Student: The target is a DUF4258 domain-containing protein from Methylobacteriaceae: MPVVALVTQAAPNPSAPPPEVEHDHSAGVRAHVTQHAIRRYGDRILGFEEVFQGLEDHEAVDAMAAAGVPIGQVREWLAFYGGVAKRHGAVGICRDGVGLVLKDGRVVTVLSKRGERRRQSGR

The starting nanobody is: EVQLVESGGGLVQPGRSLTLSCAASGFTGSPDFMGWYRQAPGKQRELVAAIVNSNTIYADSVKGRFTISRDNAKNSIYLQMNSLRPEDTALYYCAAIETFSSPLRYWGQGTQVTVSS

The two are predicted to dock like this:
């Protein structure tokens, strides 16, 4: 699982508009998202890993849909930020505590980036 | 500003019950996802129970003992924990995602549950 590099988009200043990925051209570029990446979102971001134990990826994605998870919205979110990473030639990107891992320009898996909580002031 | 405020934790004997509450504020509507997670010392945080829109999901270790519910009028969720065991001892967190099209997870500060003789 090659989590070697992450490309993150930080706001230029505290009140700045969204990162540069909000360019009109960014809307037209998406990375392909594998079923495995979607399954890992359920596992690692939603915490369904135990529930999905023993399921093939397509079965887990079907279970997410049956549970009410809007798979299309999840896929689009992953495709959008995967596209940002792809345009920069990156093998990964972290956004909102979600790490995307790319291989050959495709989002192949997802990691939970729990470090955001440790950066809270005084806590 | 979004806030999640947990309450109801405490010290209880094995076999007893507790109800945890999580009051949510600052969302424009009912969040698409709300859930309870727990973290025991030295372990990773794990899902306990969640409401995804109108569906409920439980970890296997709590099925039949815990019940998650939602009160949309109060924008709150609850976790009824029955037949508590020492292995249920953990810091319990409420979490929410407002919409899956922007999946920022919001977390409460946690409430401690300790099950001990």
């Amino acid at each position: 699982m090659p989590v070697v590099a992450l490309v993150t988009q930080a706001a230029p200043n505290p009140s700045a508009p969204p990162p540069e990925v909000e360019h009109d051209h960014s809307a037209g570029v998406r990375a392909h998202v594998t079923q495995h990446a979607i399954r890992r979102y359920g596992d690692r971001i939603l915490g369904f890993e135990e529930v999905f134990q023993g399921l093939e990826d397509h079965e887990a994605v079907d279970a997410m849909a049956a549970a009410g998870v809007p798979i299309g919205q999840v896929r689009e979110w992953l495709a959008f930020y995967g596209g940002v990473a792809k345009r920069h030639g990156a093998v990964g990107i972290c956004r909102d505590g979600v790490g995307l891992v790319l291989k050959d320009g495709r989002v192949v898996t997802v990691l939970s980036k729990r470090g955001e909580r440790r950066r809270q002031s005084g806590r | 500003e979004v806030q999640l405020v947990e309450s109801g934790g405490g010290l209880v004997q094995p076999g007893r019950s507790l109800t945890l509450s999580c009051a949510a504020s600052g969302f424009t509507g009912s969040p698409d996802f709300m859930g309870w997670y727990r973290q025991a010392p030295g372990k990773q945080r794990e899902l306990v129970a969640a409401i995804v829109n109108s569906n409920t999901i439980y970890a296997d270790s709590v099925k039949g003992r815990f019940t998650i519910s939602r009160d949309n009028a109060k924008n709150s969720i609850y976790l009824q924990m029955n037949s508590l065991r020492p292995e249920d001892t953990a810091l319990y967190y409420c979490a929410a995602i407002e919409t899956f099209s922007s999946p920022l997870r919001y977390w409460g500060q946690g409430t401690q549950v300790t099950v001990s003789s």

All structures and outcomes here are computed predictions, not measurements.

Numbering each chain sequentially, what does the binder mutation N55R do?

Tutor: It is expected to hurt. In CDR2, Asn55 rests against target Ala67 and hydrogen-bonds to its backbone. The arginine candidate has no reliable pose, so a preference for the short amide is only an inference.

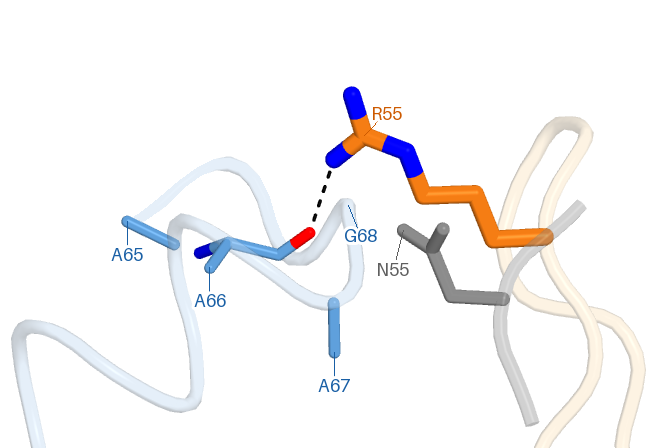
N55R beside target Ala66, Ala67 and Gly68, with the old side chain gray, the new one orange and target residues blue. Dashes in these pictures mark polar contacts in a single prediction; the description keeps to bonds found in a majority of the models.

Student: What about V52I, also in CDR2?

Tutor: This is expected to help, and it becomes the running best. Valine touches target Gly68 and Val69, while isoleucine also reaches Phe48 and Ala67. Binder Asn53 loses its hydrogen bond to the target's Gly68 backbone, but the added nonpolar contact seems to outweigh that.

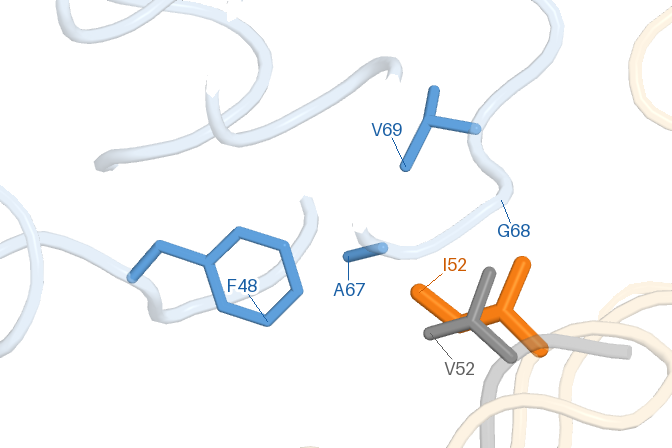
V52I with target Phe48, Ala67, Gly68 and Val69.

Student: With V52I in place, how does S102W in CDR3 fare?

Tutor: It is expected to hurt. Serine grazes target Trp77 and Asp96, whereas tryptophan grazes only Trp77 and the binder shifts. The large ring apparently adds bulk without useful packing.

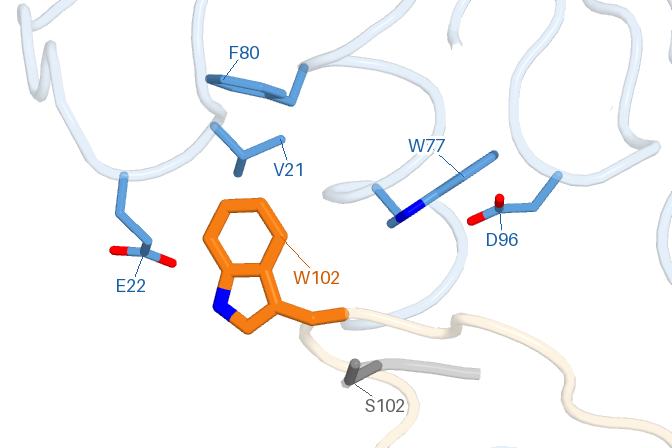
S102W with target Trp77, Phe80 and Asp96.

Student: And L104I, further along that loop?

Tutor: That mutation is expected to help, so it joins V52I in the running best. Both side chains lie against target Asp96. The pose moves, but the contacts don't explain the gain.

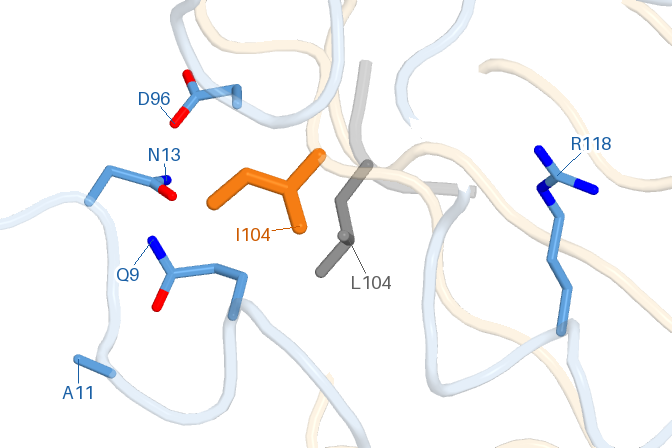
L104I with target residues including Asp96 and Arg118.

Student: What happens with S101H in CDR3?

Tutor: Histidine is expected to hurt. Serine only brushes target Gln73 and Trp77, while histidine presses against Gln73 in an altered pose. Closer contact at one residue need not improve the whole interface.

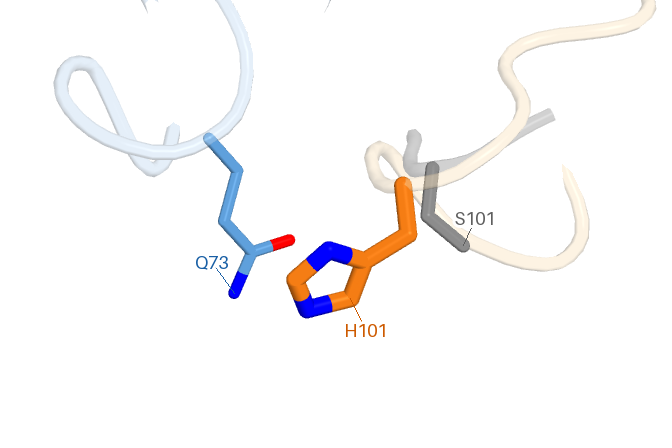
S101H beside target Gln73.

Student: How does I57L in CDR2 compare?

Tutor: It is expected to make little difference, and the running best keeps Ile57. Isoleucine contacts target Phe48 and Val51, but leucine retains only Phe48. The binder shifts and its framework Leu47 leaves target Gly47, apparently at little cost.

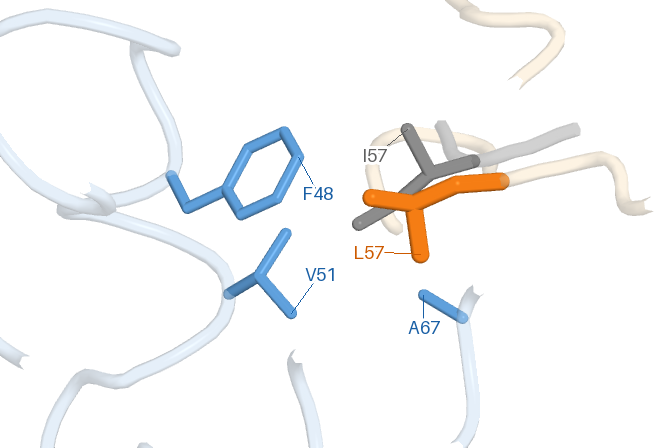
I57L with target Phe48, Val51 and Ala67.

Student: What does I97P do in CDR3?

Tutor: It is expected to hurt badly. Ile97 makes only glancing contact with target Leu46, and the proline candidate cannot be placed with confidence. Proline restricts the backbone and removes its amide hydrogen, so it may disturb the loop's shape.

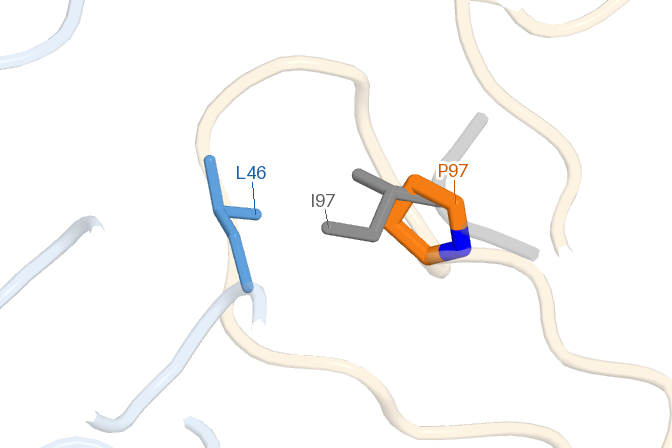
I97P laid onto the earlier design's pose, beside target Leu46.

Student: And F33N, in CDR1?

Tutor: Asparagine is expected to hurt a great deal. Phe33 sits against target Leu46 and Phe48, and no dependable pose emerges for the replacement. A small polar amide is probably a poor partner for those hydrophobic side chains.

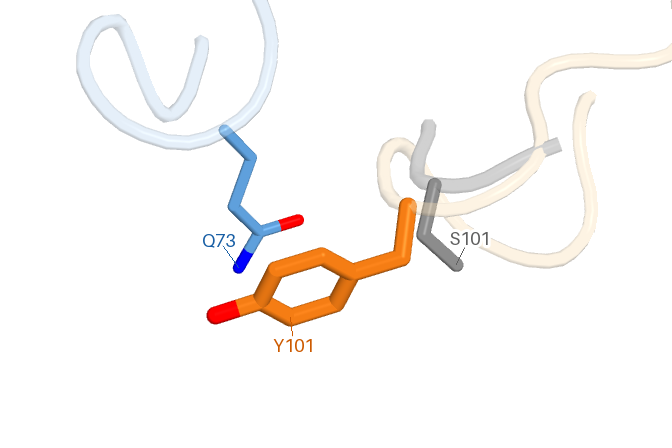
S101Y beside target Gln73.



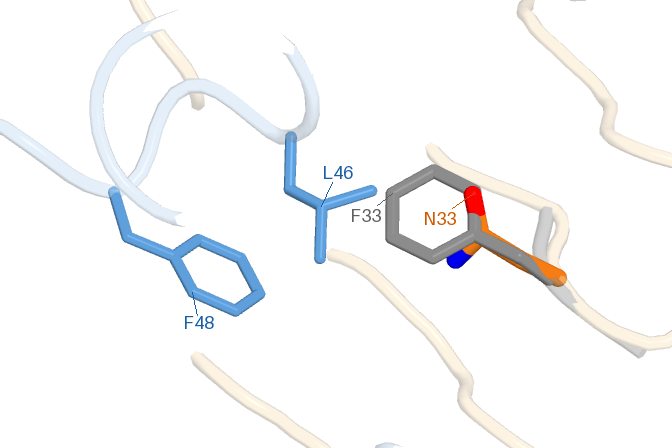
F33N laid onto the earlier design's pose, with target Leu46 and Phe48.

Student: The candidate between I97P and F33N is S101Y. How does it fare, and what about F100V in the same loop?

Tutor: S101Y is expected to hurt. Like serine, tyrosine only skims target Gln73 and Trp77, but the pose changes and binder Phe100 loses contact with target Tyr41. Together with histidine, this suggests that position 101 suits a small residue.

F100V is expected to hurt severely. Phe100 nestles among target Tyr41, Leu46, Pro70 and Val74. The valine candidate's placement is uncertain, but such a short side chain presumably cannot span that patch.

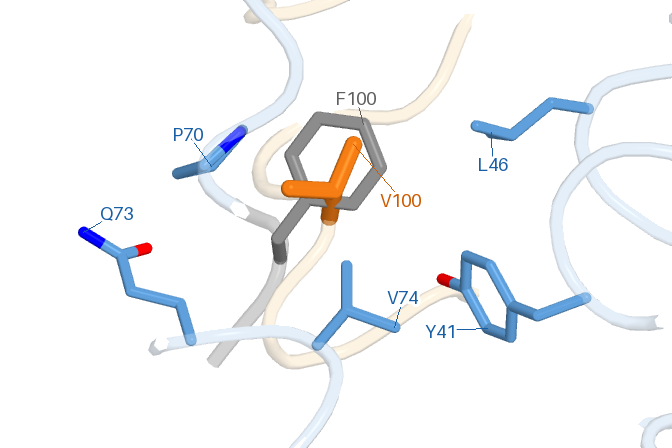
F100V with target Tyr41, Leu46, Pro70 and Val74.

Student: What about F100L?

Tutor: Leucine is also expected to hurt severely. There is no trustworthy pose to compare with phenylalanine's contacts. Since both replacements are hydrophobic, the patch seems to need the reach or flat face of the ring.

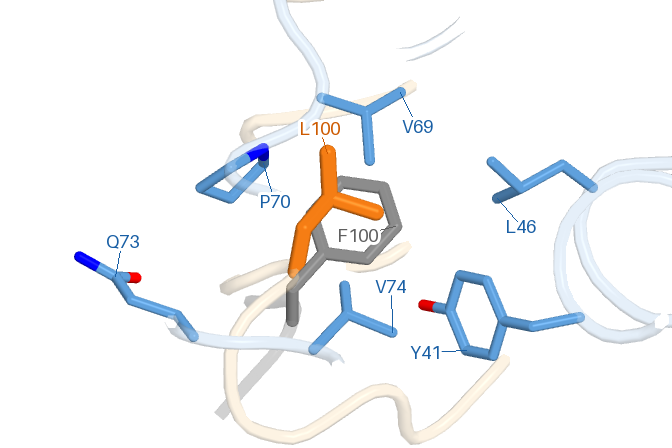
F100L with target Tyr41, Leu46, Pro70 and Val74.

Student: How does F33Y fare?

Tutor: The added hydroxyl is expected to hurt. Tyrosine stays against target Leu46 and hydrogen-bonds to its backbone, but loses target Phe48 as the binder moves. The new bond may not repay the lost hydrophobic contact.

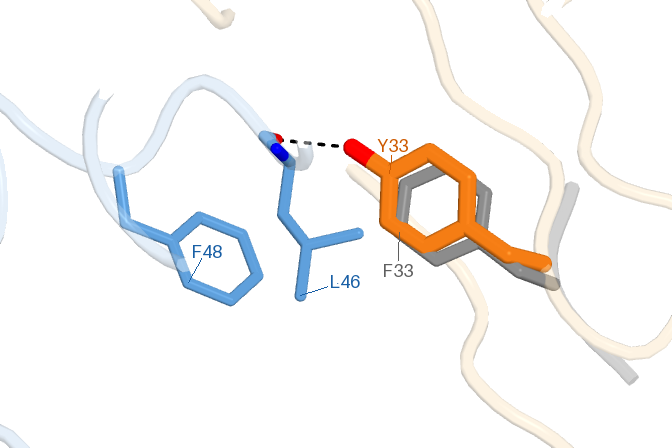
F33Y with target Leu46 and Phe48.

Student: And I57V?

Tutor: This one is expected to hurt greatly. Valine keeps target Phe48 but loses Val51, the pose shifts, and binder Arg105 loses its hydrogen bond to target Ser112. Leucine gives up Val51 harmlessly, so valine's smaller size or the lost bond is a likelier cause.

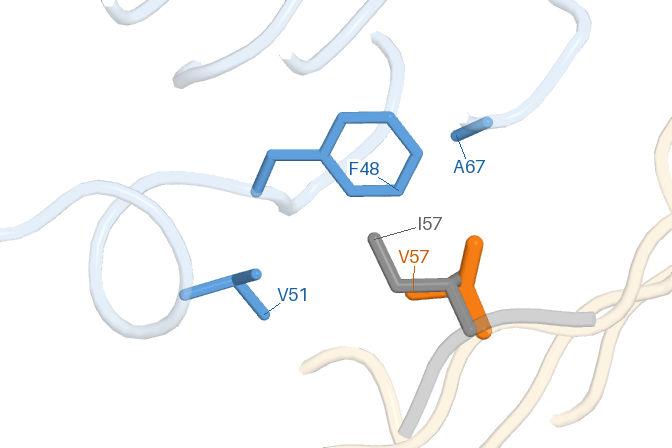
I57V with target Phe48, Val51 and Ala67.

Student: What does F33W do?

Tutor: Tryptophan is expected to hurt. It still meets target Leu46 and Phe48, but the binder settles differently. Binder Ile52 loses target Phe48 and Ala67, while binder Ile57 trades target Val51 for Ala67. The larger ring may disrupt the neighboring CDR2 packing.

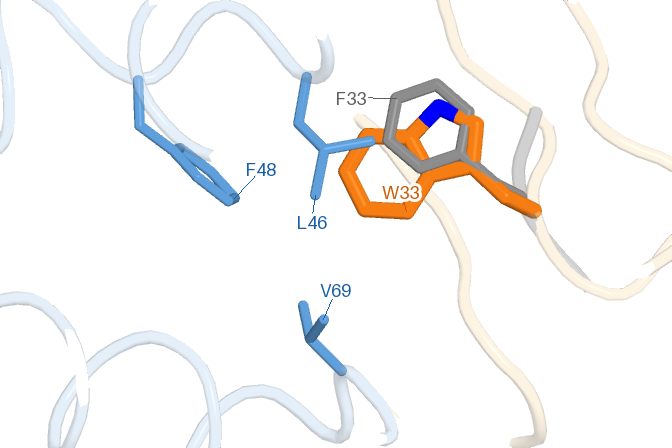
F33W with target Leu46, Phe48 and Val69.

Student: How about P103Y in CDR3?

Tutor: It is expected to hurt badly. Pro103 leans on target Trp77, a common pairing of proline with an aromatic face. Tyrosine yields no reliable pose, perhaps because both that fit and the loop's shape depend on proline.

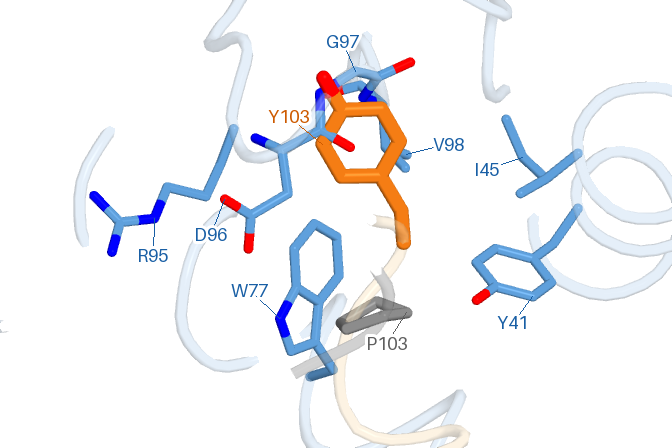
P103Y laid onto the earlier design's pose, with target residues including Trp77 and Asp96.

Student: And F33M?

Tutor: Methionine is expected to help, and it enters the running best. It keeps phenylalanine's contacts with target Leu46 and Phe48 in a shifted pose. Binder Ser102 now hydrogen-bonds to target Asp96, which binder Pro103 also touches, and binder Ile57 trades target Val51 for Ala67. Binder Leu47 and Phe100 lose target Gly47 and Tyr41, respectively. A flexible, nonpolar side chain may cover the patch while letting the loops settle better than the rings allow.

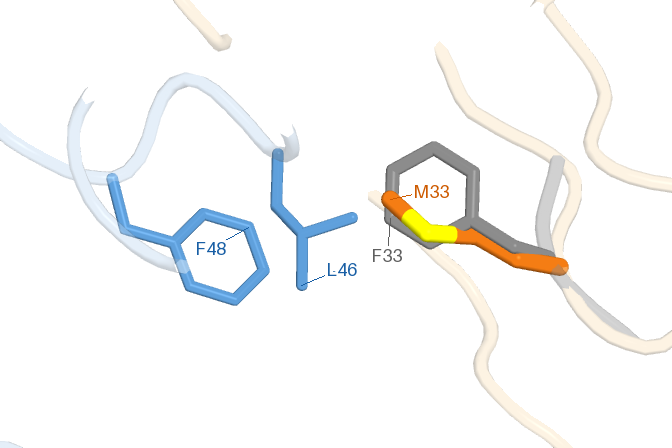
F33M with target Leu46 and Phe48.

Student: Which candidate is best overall?

Tutor: The one carrying F33M, V52I and L104I. It is predicted to bind far better than the start, with a confidently modelled interface.

Its sequence is: EVQLVESGGGLVQPGRSLTLSCAASGFTGSPDMMGWYRQAPGKQRELVAAIINSNTIYADSVKGRFTISRDNAKNSIYLQMNSLRPEDTALYYCAAIETFSSPIRYWGQGTQVTVSS

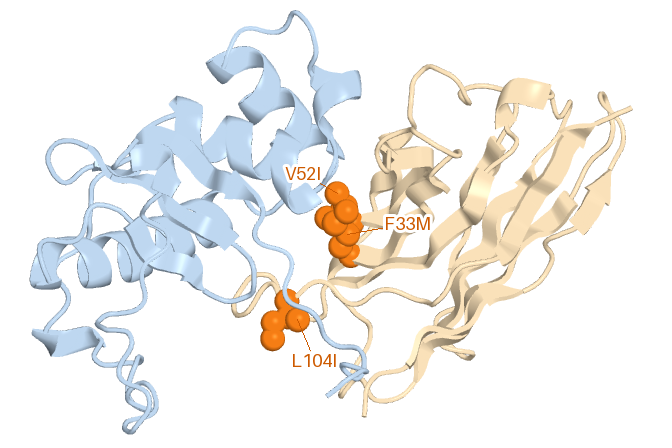
The final complex, with the target pale blue, the binder pale orange and side chains that differ from the start as orange spheres.

Student: What does this target want from a binder?

Tutor: The predictions favor well-fitted hydrophobic cover over target Leu46, Phe48 and the stretch from Ala67 to Pro70. On the binder, that means flexible methionine at 33, isoleucine at 52, isoleucine or leucine at 57 and phenylalanine at 100. Binder Pro103 suits target Trp77, and binder Ile104 is favored beside target Asp96.

Hydrogen bonds surround this core. Binder Tyr37, Asn53 and Asn55 reach the target's backbone, while binder Ser102 and Arg105 reach target Asp96 and Ser112, respectively.

The predictions disfavor bulky replacements at binder positions 55 and 101 to 103, a polar or oversized residue at 33, smaller side chains at 57 or 100, and proline at 97.